Side-chain changes in a minibinder against the murein endopeptidase MepH

A surface made mostly of loops poses an awkward chemical problem: a binder has to cover exposed tyrosine rings while replacing the water around neighboring serines and backbone groups. This site on the murein DD-endopeptidase MepH from Thermomonosporaceae was such a surface, and the binder was an 87-residue helical miniprotein. Structures and binding effects alike were computed rather than measured, so they are plausible estimates at best.

Target sequence: MASAAAIGAGVLVAPQAVNAAPAATPQIRTVAATSTITSARRAKQRERADYAVRYAYKQIGDPYRYGAAGPGSWDCSGLAGGSWRKAGVKLPRTSQQLYRAVKYKVSWKGAVKGDLLFFYGGRTHVGIYVGKGYMIHAPSSGQRVKRIKLNSYYKRNFNGGVRPGY

Starting binder: GVARLFLRHLAREVGEREARRLLREAQRDQPDLFREARRIYRYSRRDNDLDDPEGREELFDPMTHFFEMLFGEYLRRRGGEDFRPVL

Co-folded model of the target and the binder:
């Protein structure tokens, strides 16, 4: 079983000579090969998430500007999507498009660093979760990119999250 | 309500007649977005202590957001980068 054909004749060792379990071995090899690819994608996703978060931190203090996607000024989806685009993930421009384009959905409780969190009906607002209950976002005109604590108001108005980079 | 709040701020930018026209168009052309703005306005007013600065911020920050979603592109075209609505 060649490693280039990760589904091939498995190195999981003599599966079929031992007992009835060898039949599970082809499924195990398929799962293991899939898990290996998934693990590599997971590791890459984590690297990109870390980069996106670091990029977003560097934009703190930049002014909000409606329609802006950087550099130097941002609206909510311009910052959130732009941070991930800088990390090498191709994403569309608006908050609704971001939500639809990213298939990996996350709950409030399940959010991890790098996830995009959406708010209100219509998902008109989005920020990037940076861990420990904090989010970086470009809030609205008159304000600047900032890190905020996700309090009960944000929890009440949460309307889904996504994990880009897969 | 939220319509009067938006009208007041629009009128400062474009005058009363134009502001009323823009408000009617937003309600006609983006009814779901306007309805959400109204929902958040009512919810935030009910649940926040407006004698508390943090409570006022929690009402007016989202209203600025919805104002921009509804009217920002139009106002930006007219005023360029000087548009800065703070409700």
């Amino acid at each position: 079983m060649a490693s280039a054909a990760a589904i091939g004749a498995g190195v999981l060792v003599a599966p079929q000579a031992v007992n009835a379990a060898p039949a599970a071995t082809p499924q195990i090899r398929t799962v293991a090969a899939t898990s290996t690819i998934t693990s590599a994608r997971r590791a890459k996703q984590r690297e990109r998430a870390d980069y996106a978060v670091r990029y977003a931190y560097k934009q703190i203090g930049d002014p909000y500007r409606y329609g802006a996607a950087g550099p130097g000024s941002w609206d909510c989806s311009g910052l959130a999507g732009g941070s991930w685009r800088k990390a090498g993930v191709k994403l569309p421009r608006t908050s609704q498009q971001l939500y639809r384009a990213v298939k990996y959905k996350v709950s409030w409780k399940g959010a991890v660093k790098g996830d995009l969190l959406f708010f209100y009906g219509g998902r008109t607002h989005v920020g990037i979760y940076v861990g420990k209950g904090y989010m970086i976002h470009a809030p609205s005109s008159g304000q600047r990119v900032k890190r905020i604590k996700l309090n009960s108001y944000y929890k009440r108005n949460f309307n889904g999250g996504v994990r880009p980079g897969y | 309500g939220v319509a009067r709040l938006f009208l007041r701020h629009l009128a400062r930018e474009v005058g009363e007649r134009e502001a009323r026209r823009l408000l009617r168009e937003a309600q006609r052309d983006q009814p779901d977005l306007f309805r959400e703005a109204r929902r958040i306005y009512r919810y935030s007013r009910r649940d926040n202590d407006l004698d508390d600065p943090e409570g006022r911020e929690e009402l007016f920050d989202p209203m600025t957001h919805f104002f921009e979603m509804l009217f920002g592109e139009y106002l930006r075209r007219r005023g360029g980068e000087d548009f800065r609505p703070v409700l």

In the starting model, the binder's third helix placed Glu36 and Ile40 against target Tyr120, and Tyr43 against target Arg156. Its fourth helix reached the same tyrosine, as well as target Tyr64, Tyr66, Thr124, His125, Lys146 and the loop from Ser140 to Gln143. This design was the first reference, and each candidate was made from, and compared with, the best design at that point.

F66H, in the fourth helix, weakened predicted binding. Binder Phe66 had rested against target Tyr120, and with histidine there the complex could not be modelled reliably. Histidine keeps a flat ring but is smaller and more polar, so it was probably a poorer partner for the tyrosine.

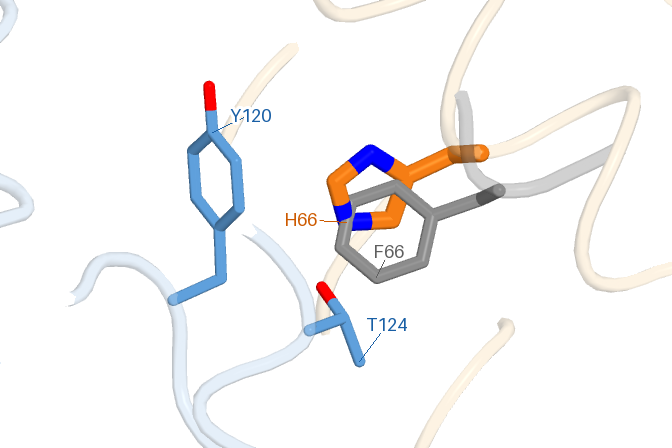
Binder change F66H beside target Tyr120 and Thr124, with the old side chain in gray, the new one in orange and target residues in blue. In every panel, a dashed line is a polar contact in that particular model; the text goes by what most predictions agree on, which may be fewer bonds.

H65Y underperformed badly in silico. Binder His65 had lain against target Tyr120, Thr124 and His125, hydrogen bonding to both the side chain and backbone of Thr124. No dependable pose emerged for the candidate. Tyrosine is longer and lacks the ring nitrogens, which suggested that it could neither fit the same space nor make the same bonds.

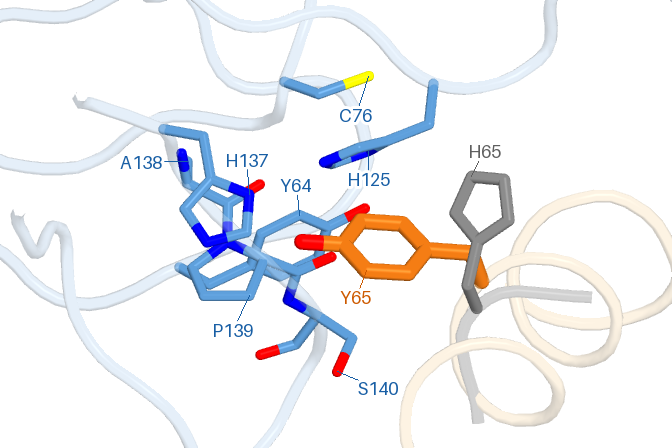
H65Y laid onto the earlier design's pose, among target residues including Tyr64, His125, His137 and Ser140.

With T64Y, predicted binding was much weaker. The binder's small Thr64 had sat against target Ser140, and the model could not settle on a placement once it became tyrosine. The fourth helix may have passed too close to that loop to leave room for a ring.

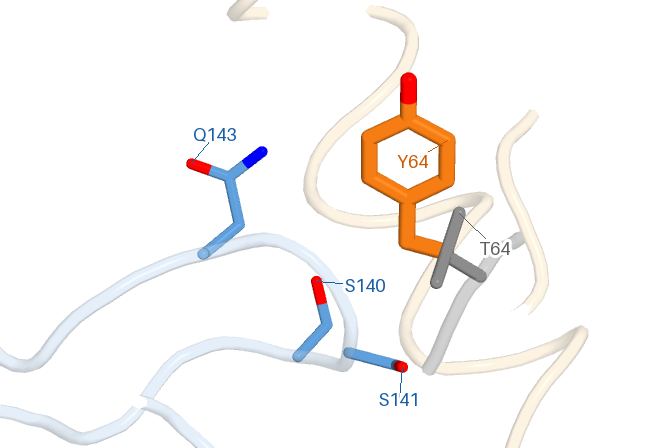
Binder change T64Y with target Ser140, Ser141 and Gln143.

P62L was expected to hurt binding severely. Binder Pro62 had only grazed target Tyr120 and Tyr153, so its contacts did little to explain why the candidate lacked a reliable pose. Proline restricts the backbone and often bends a helix, and leucine may have altered the shape that presented the neighboring residues to the target.

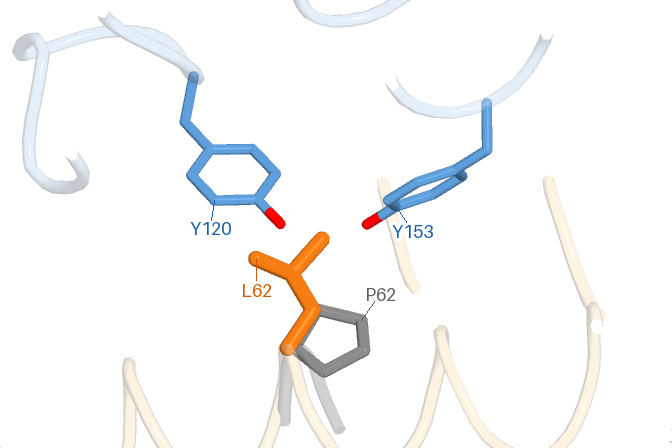
P62L superimposed on the earlier pose, near target Tyr120 and Tyr153.

F66V made predicted binding far weaker and left the binder's placement uncertain. Valine is hydrophobic, but it is short, branched close to the backbone and less suited to a helix. It probably could not reach across target Tyr120 as phenylalanine had, so hydrophobicity alone seemed insufficient.

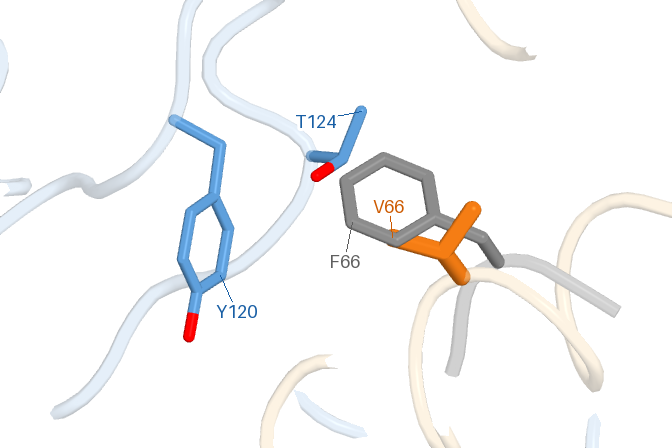
F66V shown with target Tyr120 and Thr124.

E36D, in the third helix, underperformed the reference in silico. Binder Glu36 had lain along target Tyr120 and Gly121 and hydrogen bonded to the glycine's backbone. Aspartate keeps the charge but is one methylene shorter, making lost reach a likely cause, although there was no trustworthy pose to confirm it.

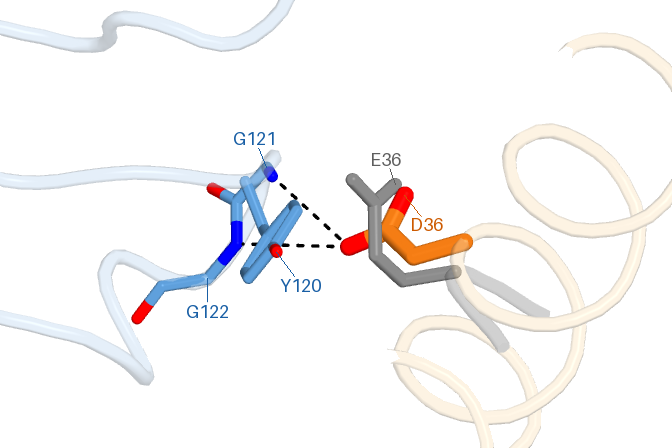
E36D next to target Tyr120, Gly121 and Gly122.

A candidate combining E36L and E68Y had much weaker predicted binding. Leucine could not supply the hydrogen bond from binder Glu36 to target Gly121. Tyrosine replaced binder Glu68, which had bonded to target Tyr64 and Ser141 and leaned on target Tyr66. The complex was not placed with confidence, and the damage could not be divided between the two changes.

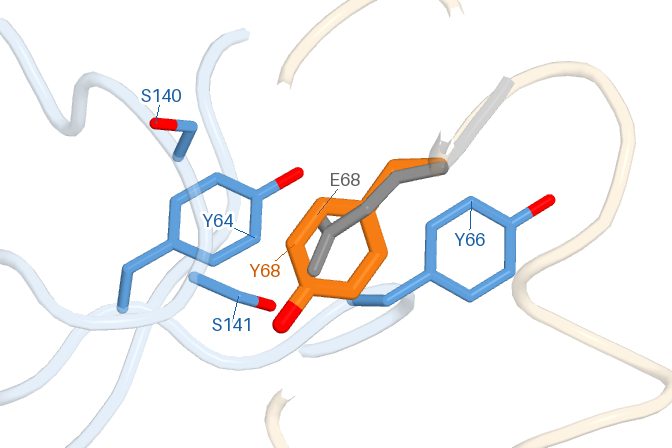
E68Y overlaid on the earlier pose, with target Tyr64, Tyr66, Ser140 and Ser141.

Together, E36Q and R76M left predicted binding about the same, and the reference was retained. Binder Gln36 kept the contact with target Tyr120 and the bond to the Gly121 backbone, while binder Met76 settled against target Tyr66, which arginine had only brushed. Binder Asp61 also gained a salt bridge to target Lys146, and binder Pro62 met target Tyr153. Length and hydrogen bonding seemed more important than charge at position 36, though the two changes could have offset each other.

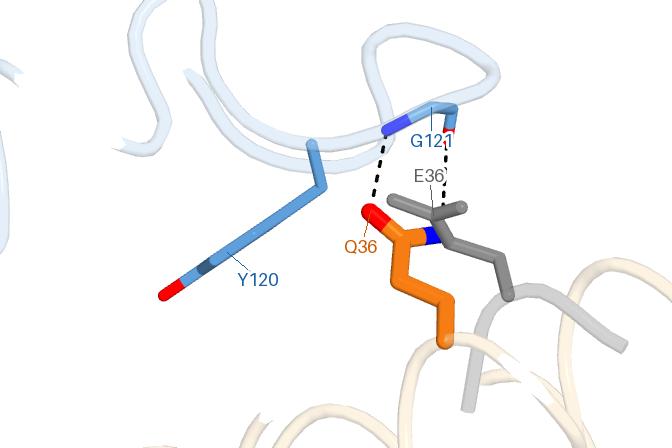
E36Q alongside target Tyr120 and Gly121.

E36Y was expected to hurt greatly, and it yielded no convincing complex. A ring near target Tyr120 might in principle stack, but a rigid, bulky side chain probably could not follow the path by which glutamate had reached the backbone of target Gly121.

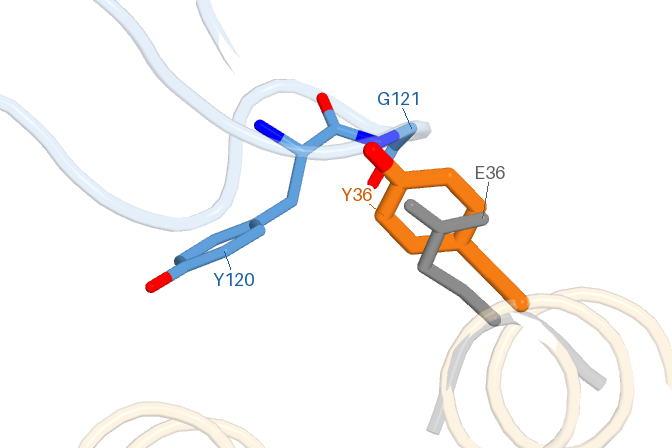
E36Y placed on the earlier pose, beside target Tyr120 and Gly121.

For F66E, predicted binding fell steeply. The ring that had covered target Tyr120 was gone, and the binding geometry became uncertain. A carboxylate is costly to remove from water, and this spot presumably offered little in return.

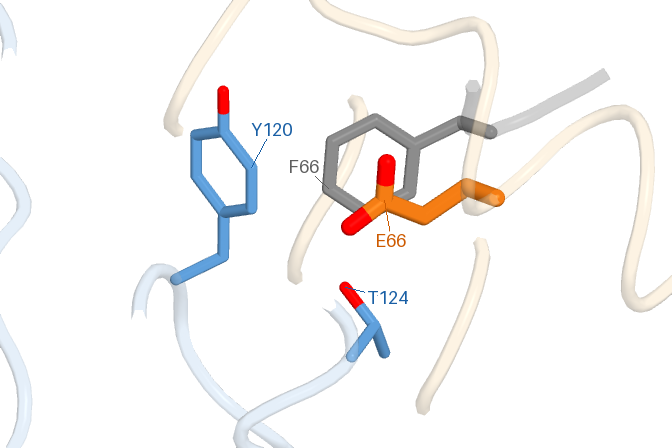
F66E laid onto the earlier pose, with target Tyr120 and Thr124.

E73D outperformed the starting design in silico and became the reference. Binder Glu73, in the fourth helix, had scarcely touched target Tyr66, whereas Asp73 lay against it and formed a hydrogen bond. Binder Asp61 also gained a backbone hydrogen bond with target Ser140. The shorter side chain may have held its carboxylate in a more useful place, with less flexibility to lose.

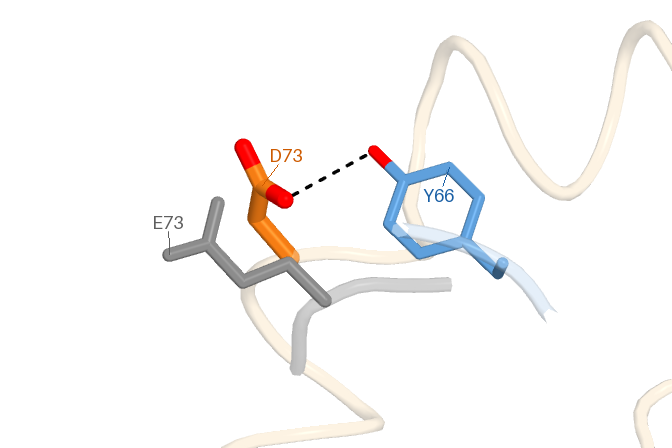
Binder change E73D beside target Tyr66.

N48F, in a binder loop, strengthened predicted binding and was carried forward with Asp73. Neither asparagine nor phenylalanine made a lasting contact with the target. Elsewhere, binder Glu58 came to rest on target Tyr153, and binder Asp61 lost its hydrogen bond to target Gln143. An effect on the loop between the two interface helices was possible, but the contacts gave no direct explanation.

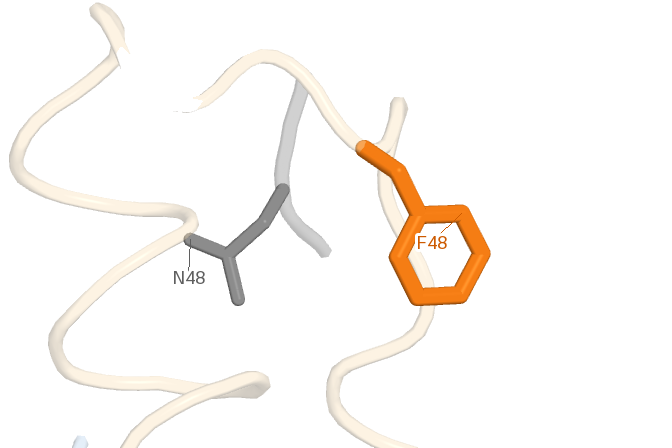
N48F with the old binder laid onto the new pose and no target residue near enough to draw.

F66E, made this time in the reference carrying Phe48 and Asp73, underperformed by a wide margin in silico. Once more the model found no secure placement. The gains elsewhere evidently did not compensate for putting a charge where binder Phe66 had met target Tyr120.

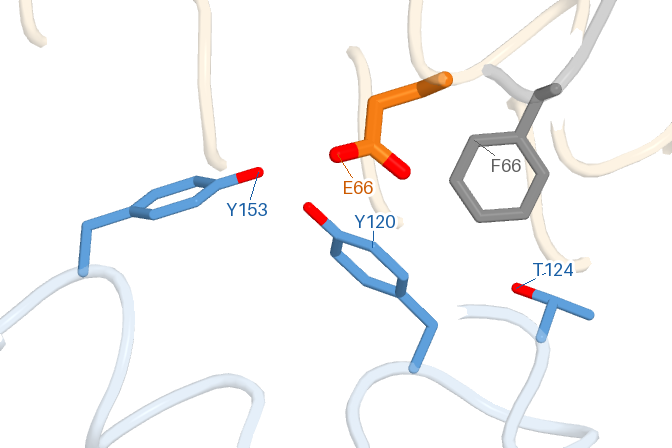
F66E superimposed on the earlier pose, near target Tyr120, Thr124 and Tyr153.

Pairing E68D with D73T gave weaker predicted binding. Binder Asp68 still hydrogen bonded to target Ser141 but no longer reached target Tyr64 or Tyr66, and binder Thr73 lost the bond to that same Tyr66. The other end of the interface also rearranged: at target Arg156, a salt bridge from binder Asp47 replaced the contacts of Tyr43, and at target Tyr153, binder Phe48 and Pro62 replaced Glu58. Both changes withdrew contact from target Tyr66, so either could have contributed.

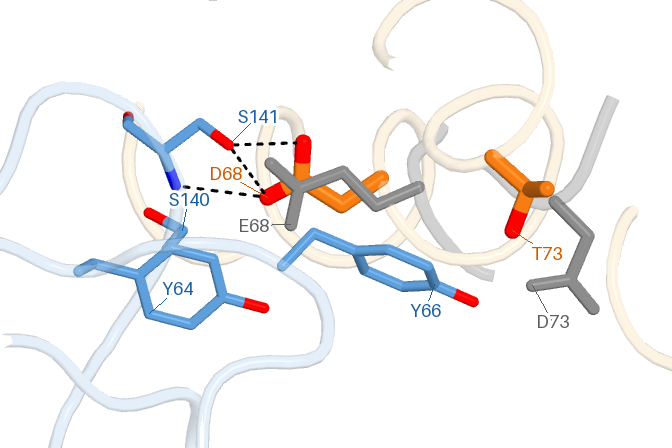
E68D and D73T with target Tyr64, Tyr66, Ser140 and Ser141.

The combination of R56K and R84D was expected to help, and this candidate became the reference. Binder Arg56, in the fourth helix, had skimmed target Gln143 and Lys146, while lysine skimmed only Gln143. Binder loop position 84 had no persistent target contact in either form. Binder Val86 gained contact with target Ser141, although binder His65 parted from target His125 and binder Glu68 from target Tyr64. Altered charge or a repositioned tail might have been responsible, but the contacts did not clearly explain the gain, and neither change was tested alone.

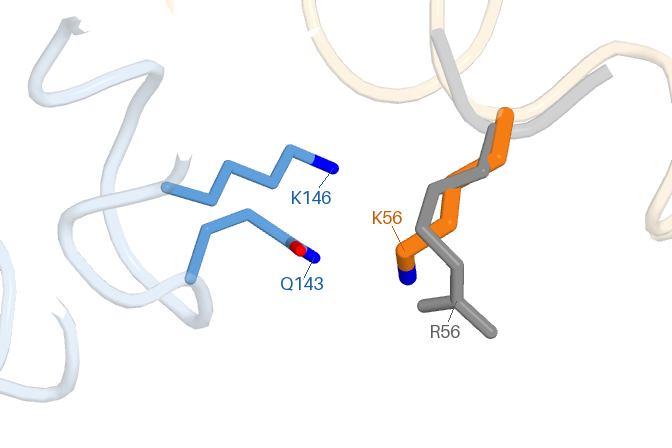
R56K near target Gln143 and Lys146.

D73E, which restored the starting residue, weakened predicted binding. In this background both aspartate and glutamate made only glancing contact with target Tyr66, so the earlier hydrogen bond could not fully account for the preference. The candidate gained contacts from binder His65, Glu68 and Met69 to target His125, Ser141 and Tyr66, respectively, but lost the salt bridge between binder Glu57 and target Lys146. That loss may have outweighed the additions.

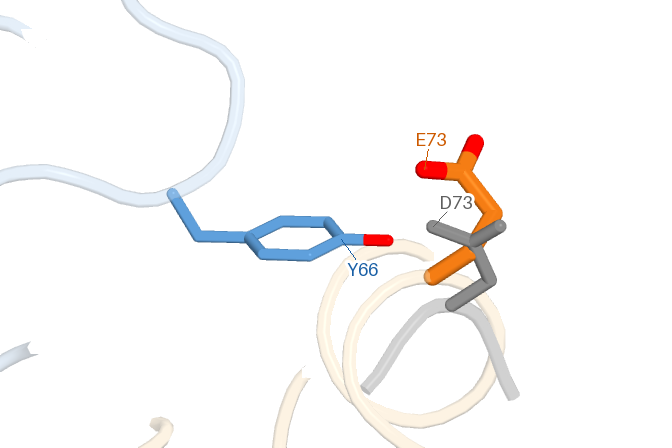
Binder change D73E beside target Tyr66.

E68W underperformed heavily in silico. Tryptophan still lay against target Tyr66 but gave up the hydrogen bond that binder Glu68 had made to target Ser141. The binder's tail also changed partners: its Pro85 left target Ser141, its Asp84 bonded to that serine, and its Asp82 formed a salt bridge with target Arg65. Binder His65 regained target His125. These new contacts apparently could not make up for a bulky ring in a place suited to a slender hydrogen-bond acceptor.

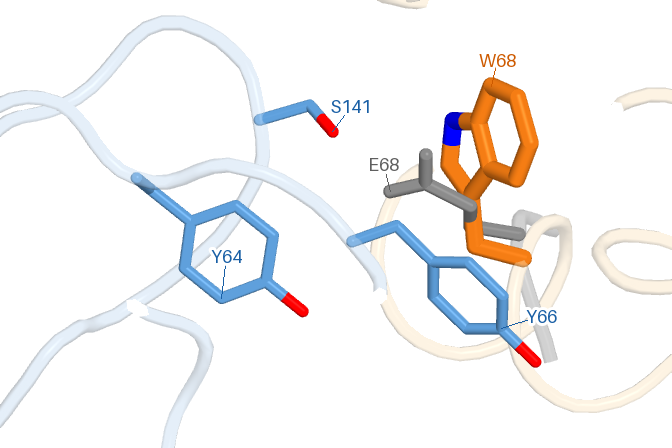
E68W among target Tyr64, Tyr66 and Ser141.

I40L was expected to hurt binding, and the reference stood. Both isomers made contact with target Tyr120, so the differences lay elsewhere. Binder Arg39 lost its hydrogen bond to target Asn157, binder Glu57 traded its salt bridge with target Lys146 for a hydrogen bond to target Tyr154, and binder Glu58 paired with target Arg156. Moving the side chain's branch point may have shifted how the helices sat on the target.

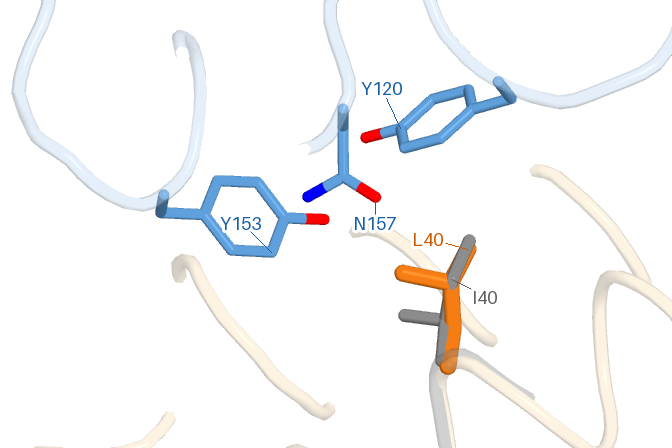
I40L with target Tyr120, Tyr153 and Asn157.

The best design overall carried N48F, R56K, E73D and R84D. Its predicted binding was far stronger than that of the start, and its interface was modelled with confidence.

Final binder: GVARLFLRHLAREVGEREARRLLREAQRDQPDLFREARRIYRYSRRDFDLDDPEGKEELFDPMTHFFEMLFGDYLRRRGGEDFDPVL

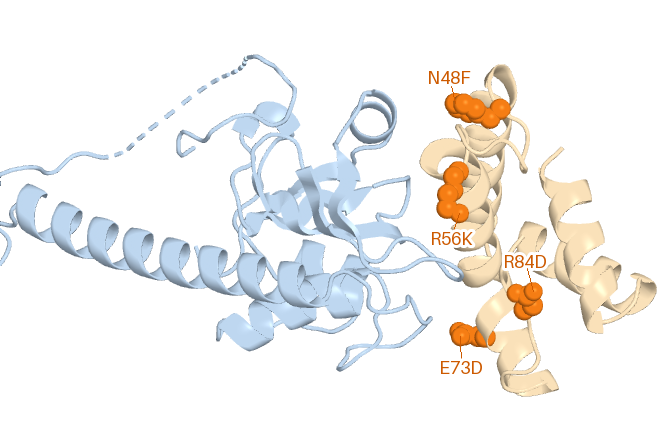
The whole final complex, with the target in pale blue, the binder in pale orange and the side chains that differ from the start as orange spheres.

The predictions favored a binder that surrounded target Tyr120 with closely fitted side chains. On the binder, that meant phenylalanine at 66, isoleucine over leucine at 40, and histidine at 65, which also bonded to target Thr124. Binder position 36 called for a polar side chain long enough to reach the backbone of target Gly121, either glutamate or possibly glutamine. Toward target Ser140, Ser141 and Tyr66, the preferred binder residues were a compact threonine at 64 and glutamate at 68. Binder Pro62 and Asp73 were favored despite little direct contact in the models, and the salt bridge from binder Glu57 to target Lys146 looked worth preserving, though it was never tested directly.

The predicted gains came from the margins of the interface, through Asp73, Phe48 and the pair of Lys56 and Asp84 on the binder. The predictions argued against putting large aromatic rings at binder positions 36, 64, 65 or 68, against shortening the glutamate at 36 and perhaps the one at 68, and against a smaller or charged replacement for the phenylalanine that covered target Tyr120.